# Mutating a nanobody against a PemK/MazF family toxin

The starting design is a 116-residue nanobody with no reliably predicted way of sitting on its target, a PemK/MazF family toxin from a type II toxin-antitoxin system of Actinomycetota. All structures and binding effects here are computed, not measured.

Target: MSSAAGTAPPSDGGARDFSGRVRWEYRPRMNGTPDPGEIVWTWVAYEDDPSVGKDRPVVVIGRADRRQLAVLMLSTRDHSGDPRWLSIGTGDWDAQHRTSWVRSDRILAVRPSAIRREGSVLPRSVYEAIRTAAGPRDSGLRRSFRRLFGRSARPPITPVEPR

Starting binder: QLQLVESGGGLVQAGGSMRLSCAASGSISFIASGWHRQAPGKQRELVAAIMGGSTLYDDSVKGRFTISRDNTKNTVYLQMNSLKVEDTAVYYCARLSLEGGPRTYWGQGTQVTVSS

Predicted complex (target, then binder):
């Protein structure tokens, strides 16, 4: 929550609410330009007062249009009581290695020139979990859940037995 | 080691209700949770799942089963109403965490037997 002092929008506009269709994409390349699948930093307008905002980490989820990237906000505050926020664990994007949360229902658009720092590559598996939660709710949802649950250790094959 | 502890199974009459619980033995965060079931001689199938504000139900249980979670207890539940004999199966809790990389944790399974 950032109800304290915010800053005016930068001349490049920063990241603003986007209600259009997102082209979801995972193509990280650590080459000094922001690409889908990366965590980067940009100015983000406050949701309830877009005349102010602040620099925040965001995950690049794809493209909003030919000129703009689509991004979701990150937070290190505990959002376990709010289903709009997804826990994505820890990573290089936070120097204190705190658990990070992604705001899944507020899609933002930002021009690459408004991104101030290149951050880290989000692992593909984390990206896919975010896409399942925040992406199109078409006929693929069941397939997506099945894929997510099949990523690690296999369950016991035999019936339940005493330990 | 993190463990998922399932409880609430057993024998129930057709038309009855039962609630399954799945608690994690640690403070690890989960991005998704779900219940699978496996009847004798059948493949394990996803019954219900929850991730963020989204839920998914198999068509055979829609309207009868409800998945929910209590993050303060790190527990996910499956409320099963209007149970049918064909719901008889071993039910497995599965929960996905992204901490330390993606990993799905599975419970040991709990038997649900619906008698006619």
């Amino acid at each position: 929550m950032s109800s304290a002092a915010g800053t005016a929008p930068p001349s490049d506009g920063g990241a603003r609410d986007f209600s259009g269709r997102v082209r979801w994409e995972y193509r990280p390349r650590m080459n000094g330009t922001p690409d889908p699948g990366e965590i980067v930093w940009t100015w983000v307008a406050y949701e309830d007062d877009p005349s102010v905002g602040k620099d925040r980490p965001v995950v690049v989820i794809g493209r909003a249009d030919r000129r703009q990237l689509a991004v979701l906000m990150l937070s290190t505050r505990d959002h376990s009581g709010d289903p709009r926020w997804l826990s994505i664990g820890t990573g290089d994007w936070d120097a204190q290695h705190r658990t990070s949360w992604v705001r899944s229902d507020r899609i933002l658009a930002v021009r690459p020139s408004a991104i101030r720092r290149e951050g880290s590559v989000l692992p593909r598996s984390v990206y896919e979990a975010i896409r399942t939660a925040a992406g199109p709710r078409d006929s693929g949802l069941r397939r997506s859940f099945r894929r997510l649950f099949g990523r690690s250790a296999r369950p016991p094959i035999t019936p339940v037995e005493p330990r | 080691q993190l463990q998922l502890v399932e409880s609430g199974g057993g024998l129930v009459q057709a038309g009855g209700s039962m609630r399954l619980s799945c608690a994690a033995s640690g403070s690890i965060s989960f991005i998704a949770s779900g219940w699978h079931r496996q009847a004798p001689g059948k493949q394990r199938e996803l019954v219900a799942a929850i991730m963020g504000g989204s839920t998914l139900y198999d068509d055979s249980v829609k309207g009868r089963f409800t998945i929910s979670r209590d993050n303060t207890k790190n527990t996910v539940y499956l409320q099963m109403n209007s149970l049918k004999v064909e719901d008889t199966a071993v039910y497995y809790c599965a929960r996905l965490s992204l901490e330390g990389g993606p990993r799905t944790y599975w419970g040991q399974g709990t038997q649900v037997t619906v008698s006619s």

Numbering runs sequentially along each chain, without an antibody scheme. Mutations are always in the binder, and each candidate is built on the best design so far.

## CDR1 and its surroundings

Does G34V, in CDR1, improve complementarity with the target?

Prediction: No, binding is about unchanged. Valine adds a branched, nonpolar side chain, but the binder has no dependable placement with either residue. Gly34 stays.

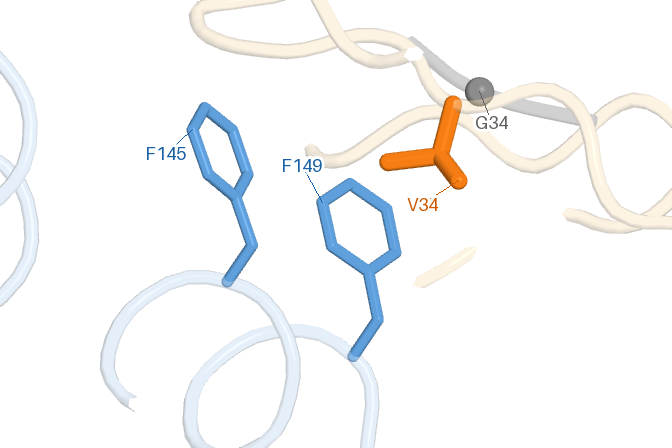
G34V near target Phe145 and Phe149, with the old residue gray, the new one orange and target residues blue. Only one of the repeated predictions is pictured each time, with dashes for its possible hydrogen bonds; the discussion ignores those that don't recur across predictions.

Does A32H, in CDR1, make the binder stickier?

Prediction: Yes, stickier. A defined pose emerges, in which binder His32 hydrogen-bonds to the backbone of target Ala129 and lies against Ala129, Thr132, Ala133 and Phe149. Its ring probably suits this helical patch by offering both a flat face and a polar nitrogen. A32H is carried forward.

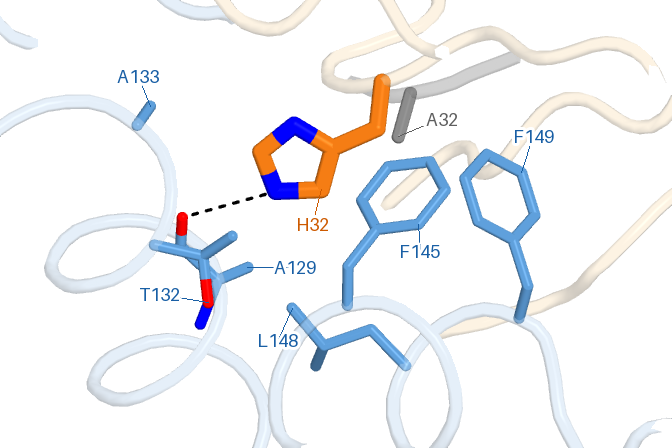
A32H among target Ala129, Thr132, Ala133 and Phe149.

Gain, loss or no change from H32M/S33F/A49L?

Prediction: A large loss. The pose becomes uncertain. Methionine cannot reproduce the ring's hydrogen bond, and binder Ser33 and Ala49, both previously beside target Phe145, grow much larger. Crowding is plausible, but no single mutation can be blamed.

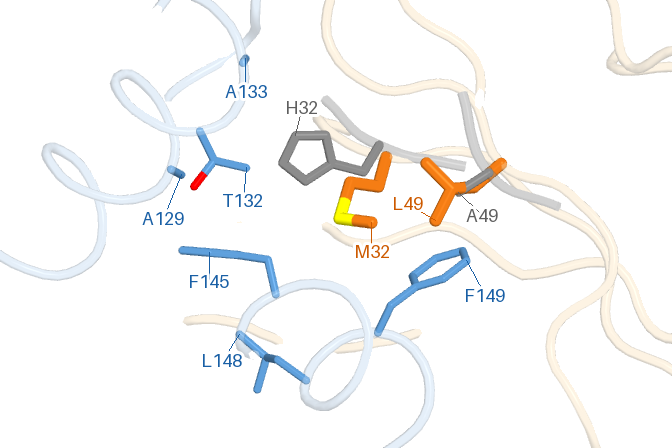
H32M and A49L with target Ala129, Phe145 and Phe149.

Relative to the best design so far, is S33G/A49L/R95L a tighter or looser binder?

Prediction: Looser. Binder Ala49 had rested on target Phe145, while Ser33 and Arg95 of the binder only brushed the aromatic patch. No clear placement survives. Leucine may be too large at position 49, though it is never tested alone.

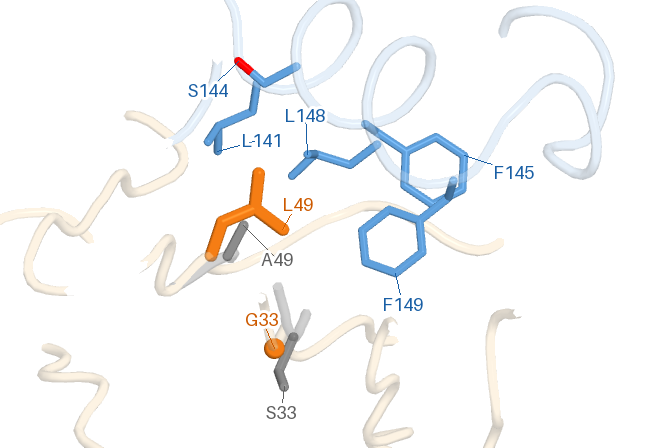
A49L and S33G near target Leu141, Phe145 and Phe149.

Does I31V/H32A/T104V improve the fit at the interface?

Prediction: No, binding is about the same. The pose shifts. Binder Val31 meets target Ser87 instead of Leu86 and Ala129, and binder Ala32 and Val104 keep touching target Phe149 without their predecessors' hydrogen bonds. New CDR2 contacts may compensate: Met51 reaches target Ala129 and Leu148, and the binder's Gly53 backbone hydrogen-bonds to target Arg137. Histidine is thus not the only route to a defined pose, but the A32H design remains the reference.

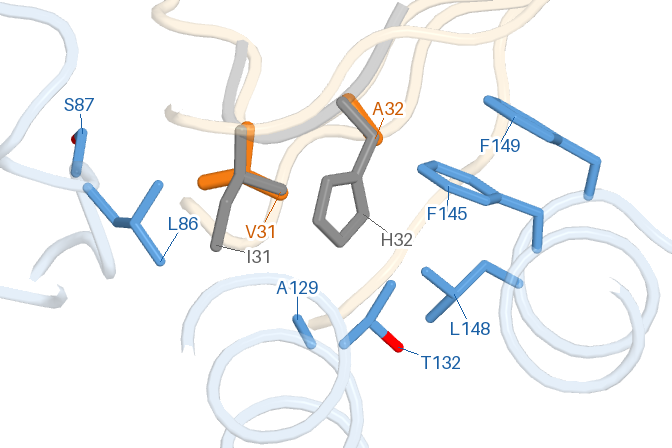
H32A and I31V with target Leu86, Ser87, Ala129 and Phe149.

## CDR3 and the neighbouring loops

Does S54I/R95Y/L98Q make the binder stickier?

Prediction: No, far less sticky. Binder Ser54 and Arg95 had only glancing contacts, whereas Leu98 in CDR3 nestled against target Ile88, Val126 and Ala129. A polar glutamine on that greasy patch could explain why the pose is now unresolved, although the other mutations may contribute.

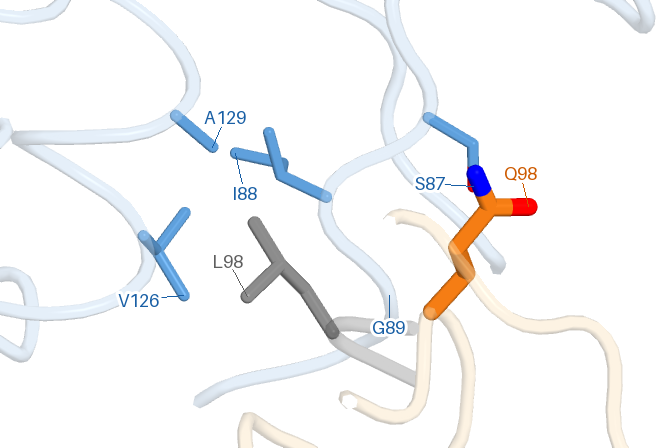
L98Q beside target Ile88, Val126 and Ala129.

Gain, loss or no change from H32W/E99N/P102N?

Prediction: A large loss. No convincing pose remains. Tryptophan may overfill the site of binder His32, and the shorter asparagine may miss the hydrogen bond from binder Glu99 to target Ser87. Binder Pro102 only grazed target Ser125 but may have stiffened CDR3. These effects cannot be separated.

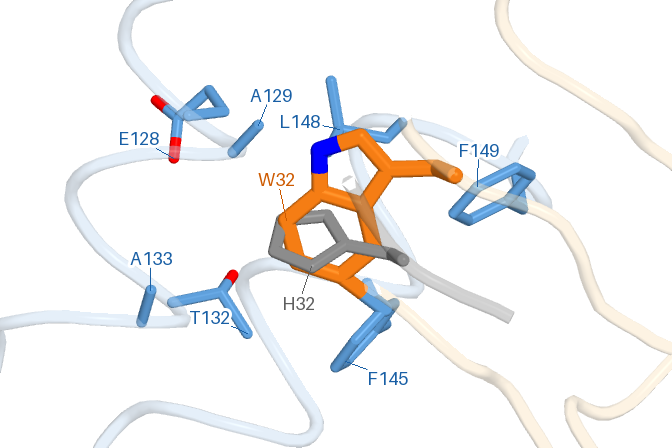
H32W among target Ala129, Thr132, Ala133 and Phe149.

Is the L96F variant tighter or looser than the best design so far?

Prediction: Neither; affinity roughly matches. Either side chain at this CDR3 position lies against target Leu148 and Phe149. Elsewhere, gains include a hydrogen bond from binder Ser54 to target Arg137, while binder Glu99 leaves target Gly89. The ring seems tolerated without benefit, and Leu96 stays.

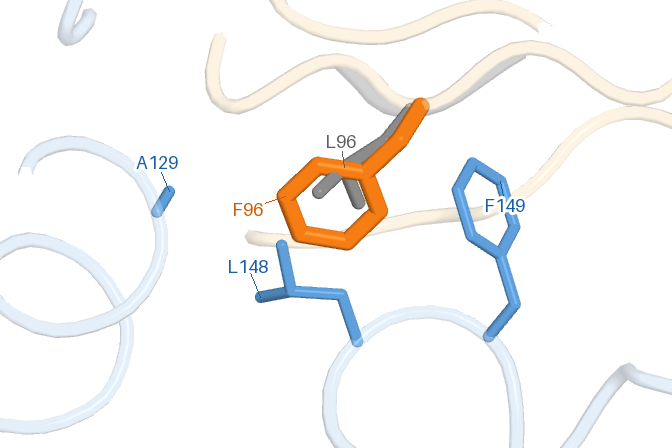
L96F with target Ala129, Leu148 and Phe149.

Does S33M, in CDR1, improve complementarity?

Prediction: No, binding worsens greatly. Serine only skimmed target Phe145 and Phe149, and with methionine the binder cannot be placed reliably. Being near a hydrophobic patch may not mean there is room for a long hydrophobic side chain.

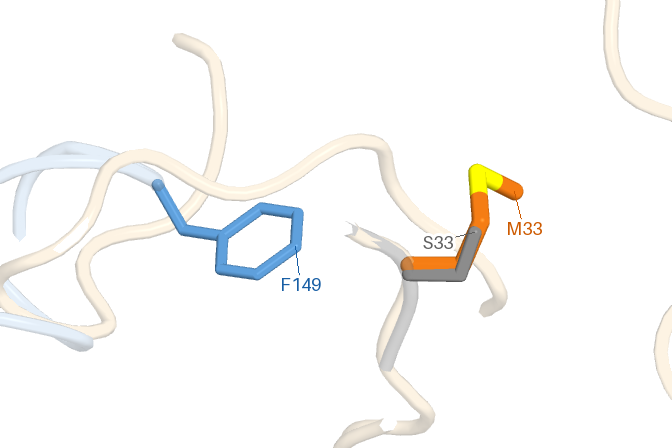
S33M laid onto the earlier design's pose, near target Phe149.

Does L98I make the binder stickier?

Prediction: No, much less sticky. Leucine's fit against target Ile88, Val126 and Ala129 gives way to an uncertain pose. Isoleucine is equally large and similarly greasy but branches closer to the backbone, so shape probably matters here.

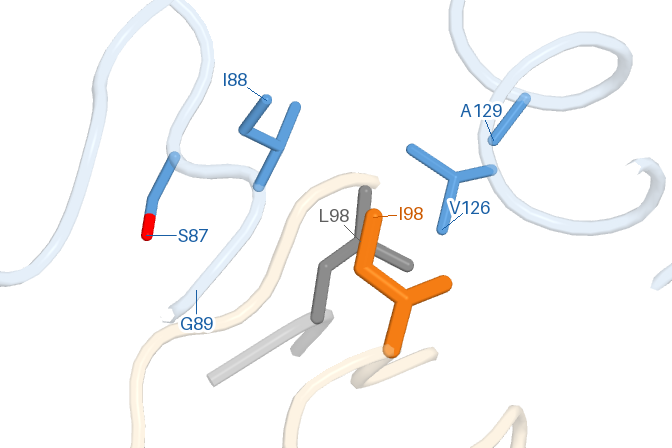
L98I beside target Ile88, Val126 and Ala129.

Gain, loss or no change from Y57F, in CDR2?

Prediction: Essentially no change. The hydrogen bond to target Arg142 comes from this residue's backbone, so it survives removal of the hydroxyl. Binder Glu99 loses its bond to target Ser87 at no evident cost. Tyr57 is retained.

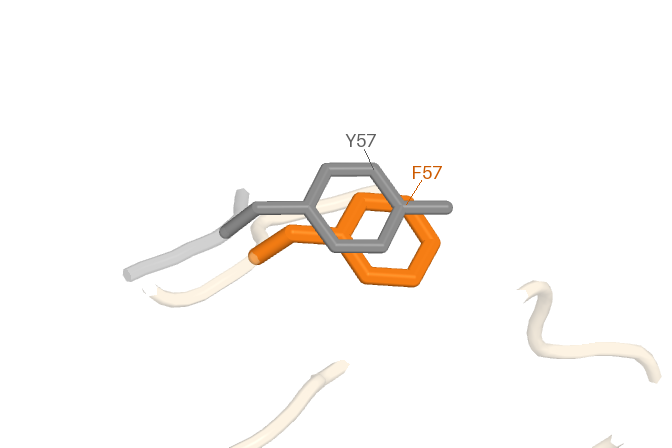
Y57F, with no target residue close enough to be drawn.

Is S33R/L96F/T104G a tighter or looser binder than the best design so far?

Prediction: Far looser. The pose is no longer clear. L96F was neutral alone, so suspicion falls on the others. Arginine brings bulk and charge near target Phe145 and Phe149, and glycine removes the threonine that touched Phe149 and hydrogen-bonded to the target's Leu148 backbone.

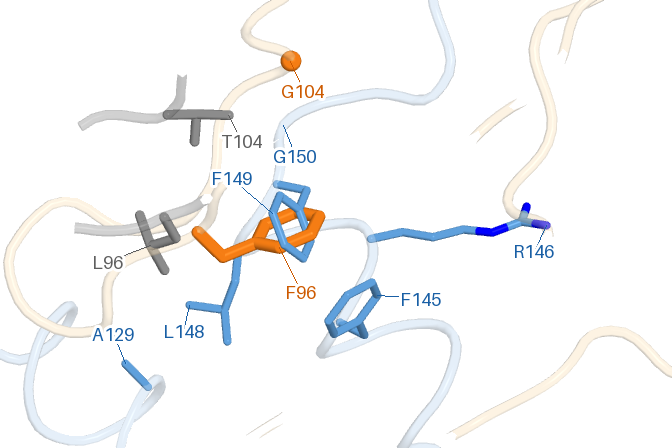
L96F and T104G laid onto the earlier design's pose, near target Phe145, Leu148 and Phe149.

Does L98R improve the fit to the target?

Prediction: No, binding worsens sharply. No trustworthy placement replaces leucine's contacts with target Ile88, Val126 and Ala129. Those nonpolar side chains probably offer nothing to offset the cost of burying a charge.

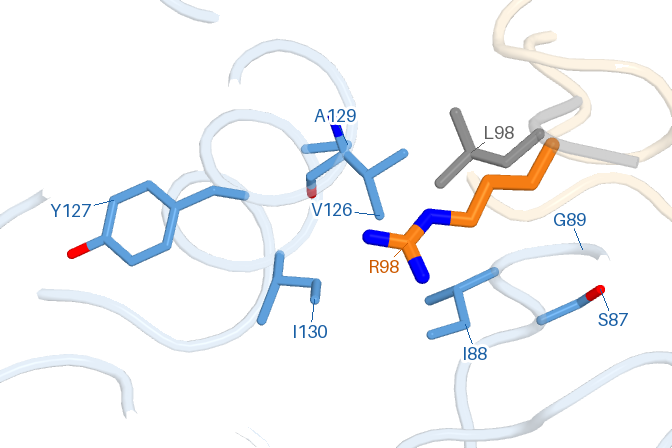
L98R laid onto the earlier design's pose, beside target Ile88, Val126 and Ala129.

## CDR1 beside the target's phenylalanines

Does S33D make the binder stickier?

Prediction: No, far less sticky. Aspartate puts a negative charge where serine lightly met target Phe145 and Phe149, and the pose becomes doubtful. Stripping water from a carboxylate there is likely to be costly.

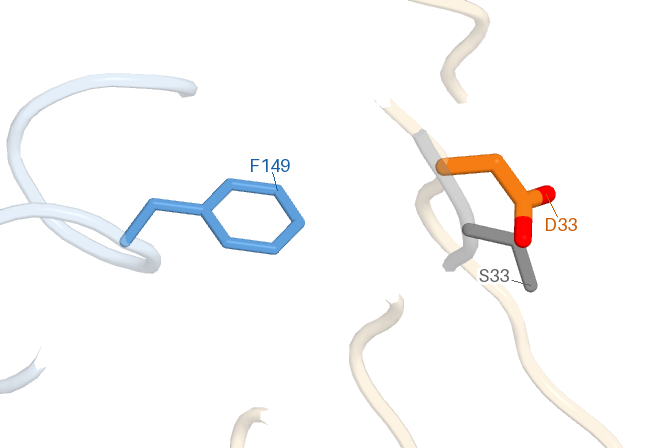
S33D near target Phe149.

Gain, loss or no change from S33A?

Prediction: A loss, though milder than with methionine or aspartate. Merely removing the hydroxyl unsettles the pose, so bulk and charge cannot be the whole story. Serine's faint target contacts do not explain this; it may help hold the binder's own loop in shape.

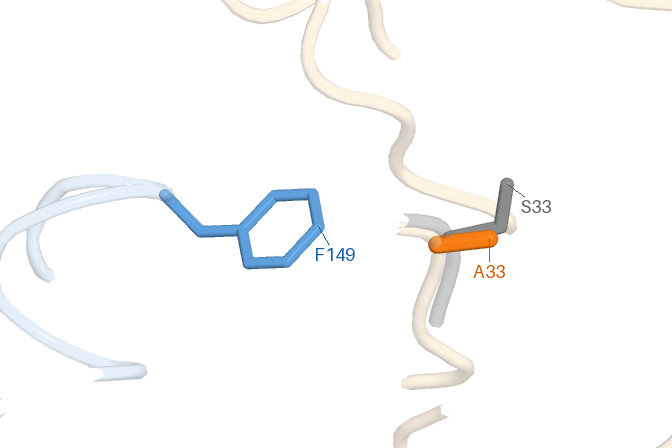
S33A near target Phe149.

## CDR2, CDR3 and the target's loops and helices

Relative to the best design so far, which still carries only A32H, is the G53L variant tighter or looser?

Prediction: Much tighter. Glycine at this CDR2 position had no lasting contact, whereas leucine reaches target loop residues Pro83, Arg84 and Asp105. It probably gains by covering the proline ring and the nonpolar stems of the charged side chains. Binder Ser29 also meets target Trp101, although CDR3 gives up some contact with target Gly89, Ala129 and Leu148. G53L is carried forward.

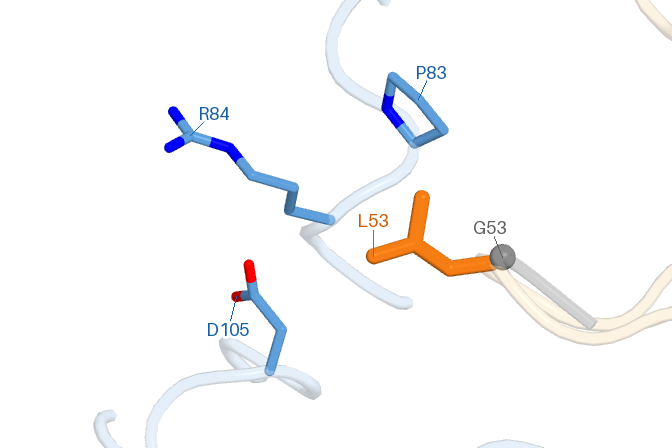
G53L with target Pro83, Arg84 and Asp105.

Does H32A/S54V/L98F improve complementarity?

Prediction: Yes, binding improves. Binder Val54 trades serine's hydrogen bond to the target's Ala133 backbone for packing against Ala133, Arg137, Leu141 and Phe145. Binder Phe98 keeps leucine's contacts with target Ile88 and Val126 and adds Ser125 and Ala129. Binder Ala32 gives up histidine's hydrogen bond and touches only target Phe149. Broader nonpolar contact plausibly outweighs the lost bonds, but no mutation can be credited alone. All three are kept.

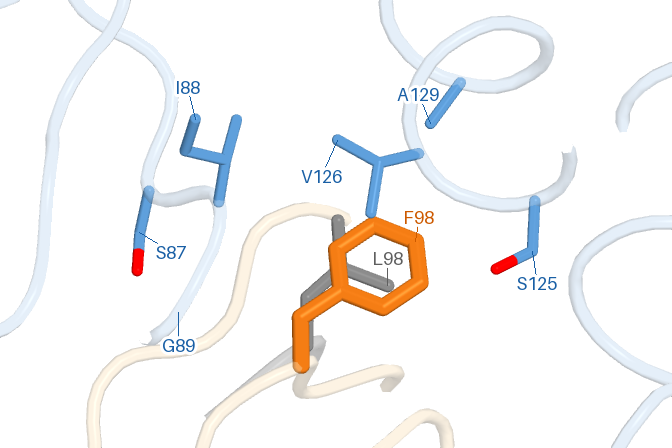
L98F beside target Ile88, Ser125, Val126 and Ala129.

## The whole interface

The best design overall is G53L/S54V/L98F, with position 32 back to its original alanine. It has a confidently modelled interface and is predicted to bind far better than the start.

Final binder: QLQLVESGGGLVQAGGSMRLSCAASGSISFIASGWHRQAPGKQRELVAAIMGLVTLYDDSVKGRFTISRDNTKNTVYLQMNSLKVEDTAVYYCARLSFEGGPRTYWGQGTQVTVSS

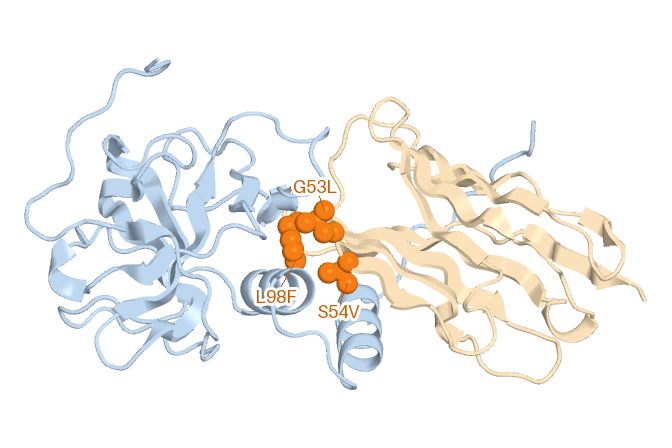
The final complex, with the target pale blue, the binder pale orange and side chains that differ from the start as orange spheres.

## What this target wants

The predictions favor broad nonpolar coverage of the target's helical surface around Phe145 and Phe149. The binder supplies it with small alanines at 32, 49 and 94 and larger side chains at Met51, Leu56 and Leu96. Leucine at binder position 53 extends the interface onto the target's loops and is the largest gain from a single mutation. Valine at 54 and phenylalanine at 98 are favored as part of a combination with alanine at 32.

Polar contacts complete the modelled site. Binder Asp58 forms a salt bridge with target Arg142, and binder Ser29, Glu99 and Thr104 hydrogen-bond to target Ser87, Thr99 and the Phe149 backbone, respectively.

The predictions favor keeping serine at binder position 33 and leucine or phenylalanine at 98, avoiding isoleucine, arginine and probably glutamine there. Less certainly, they also favor keeping position 49 small.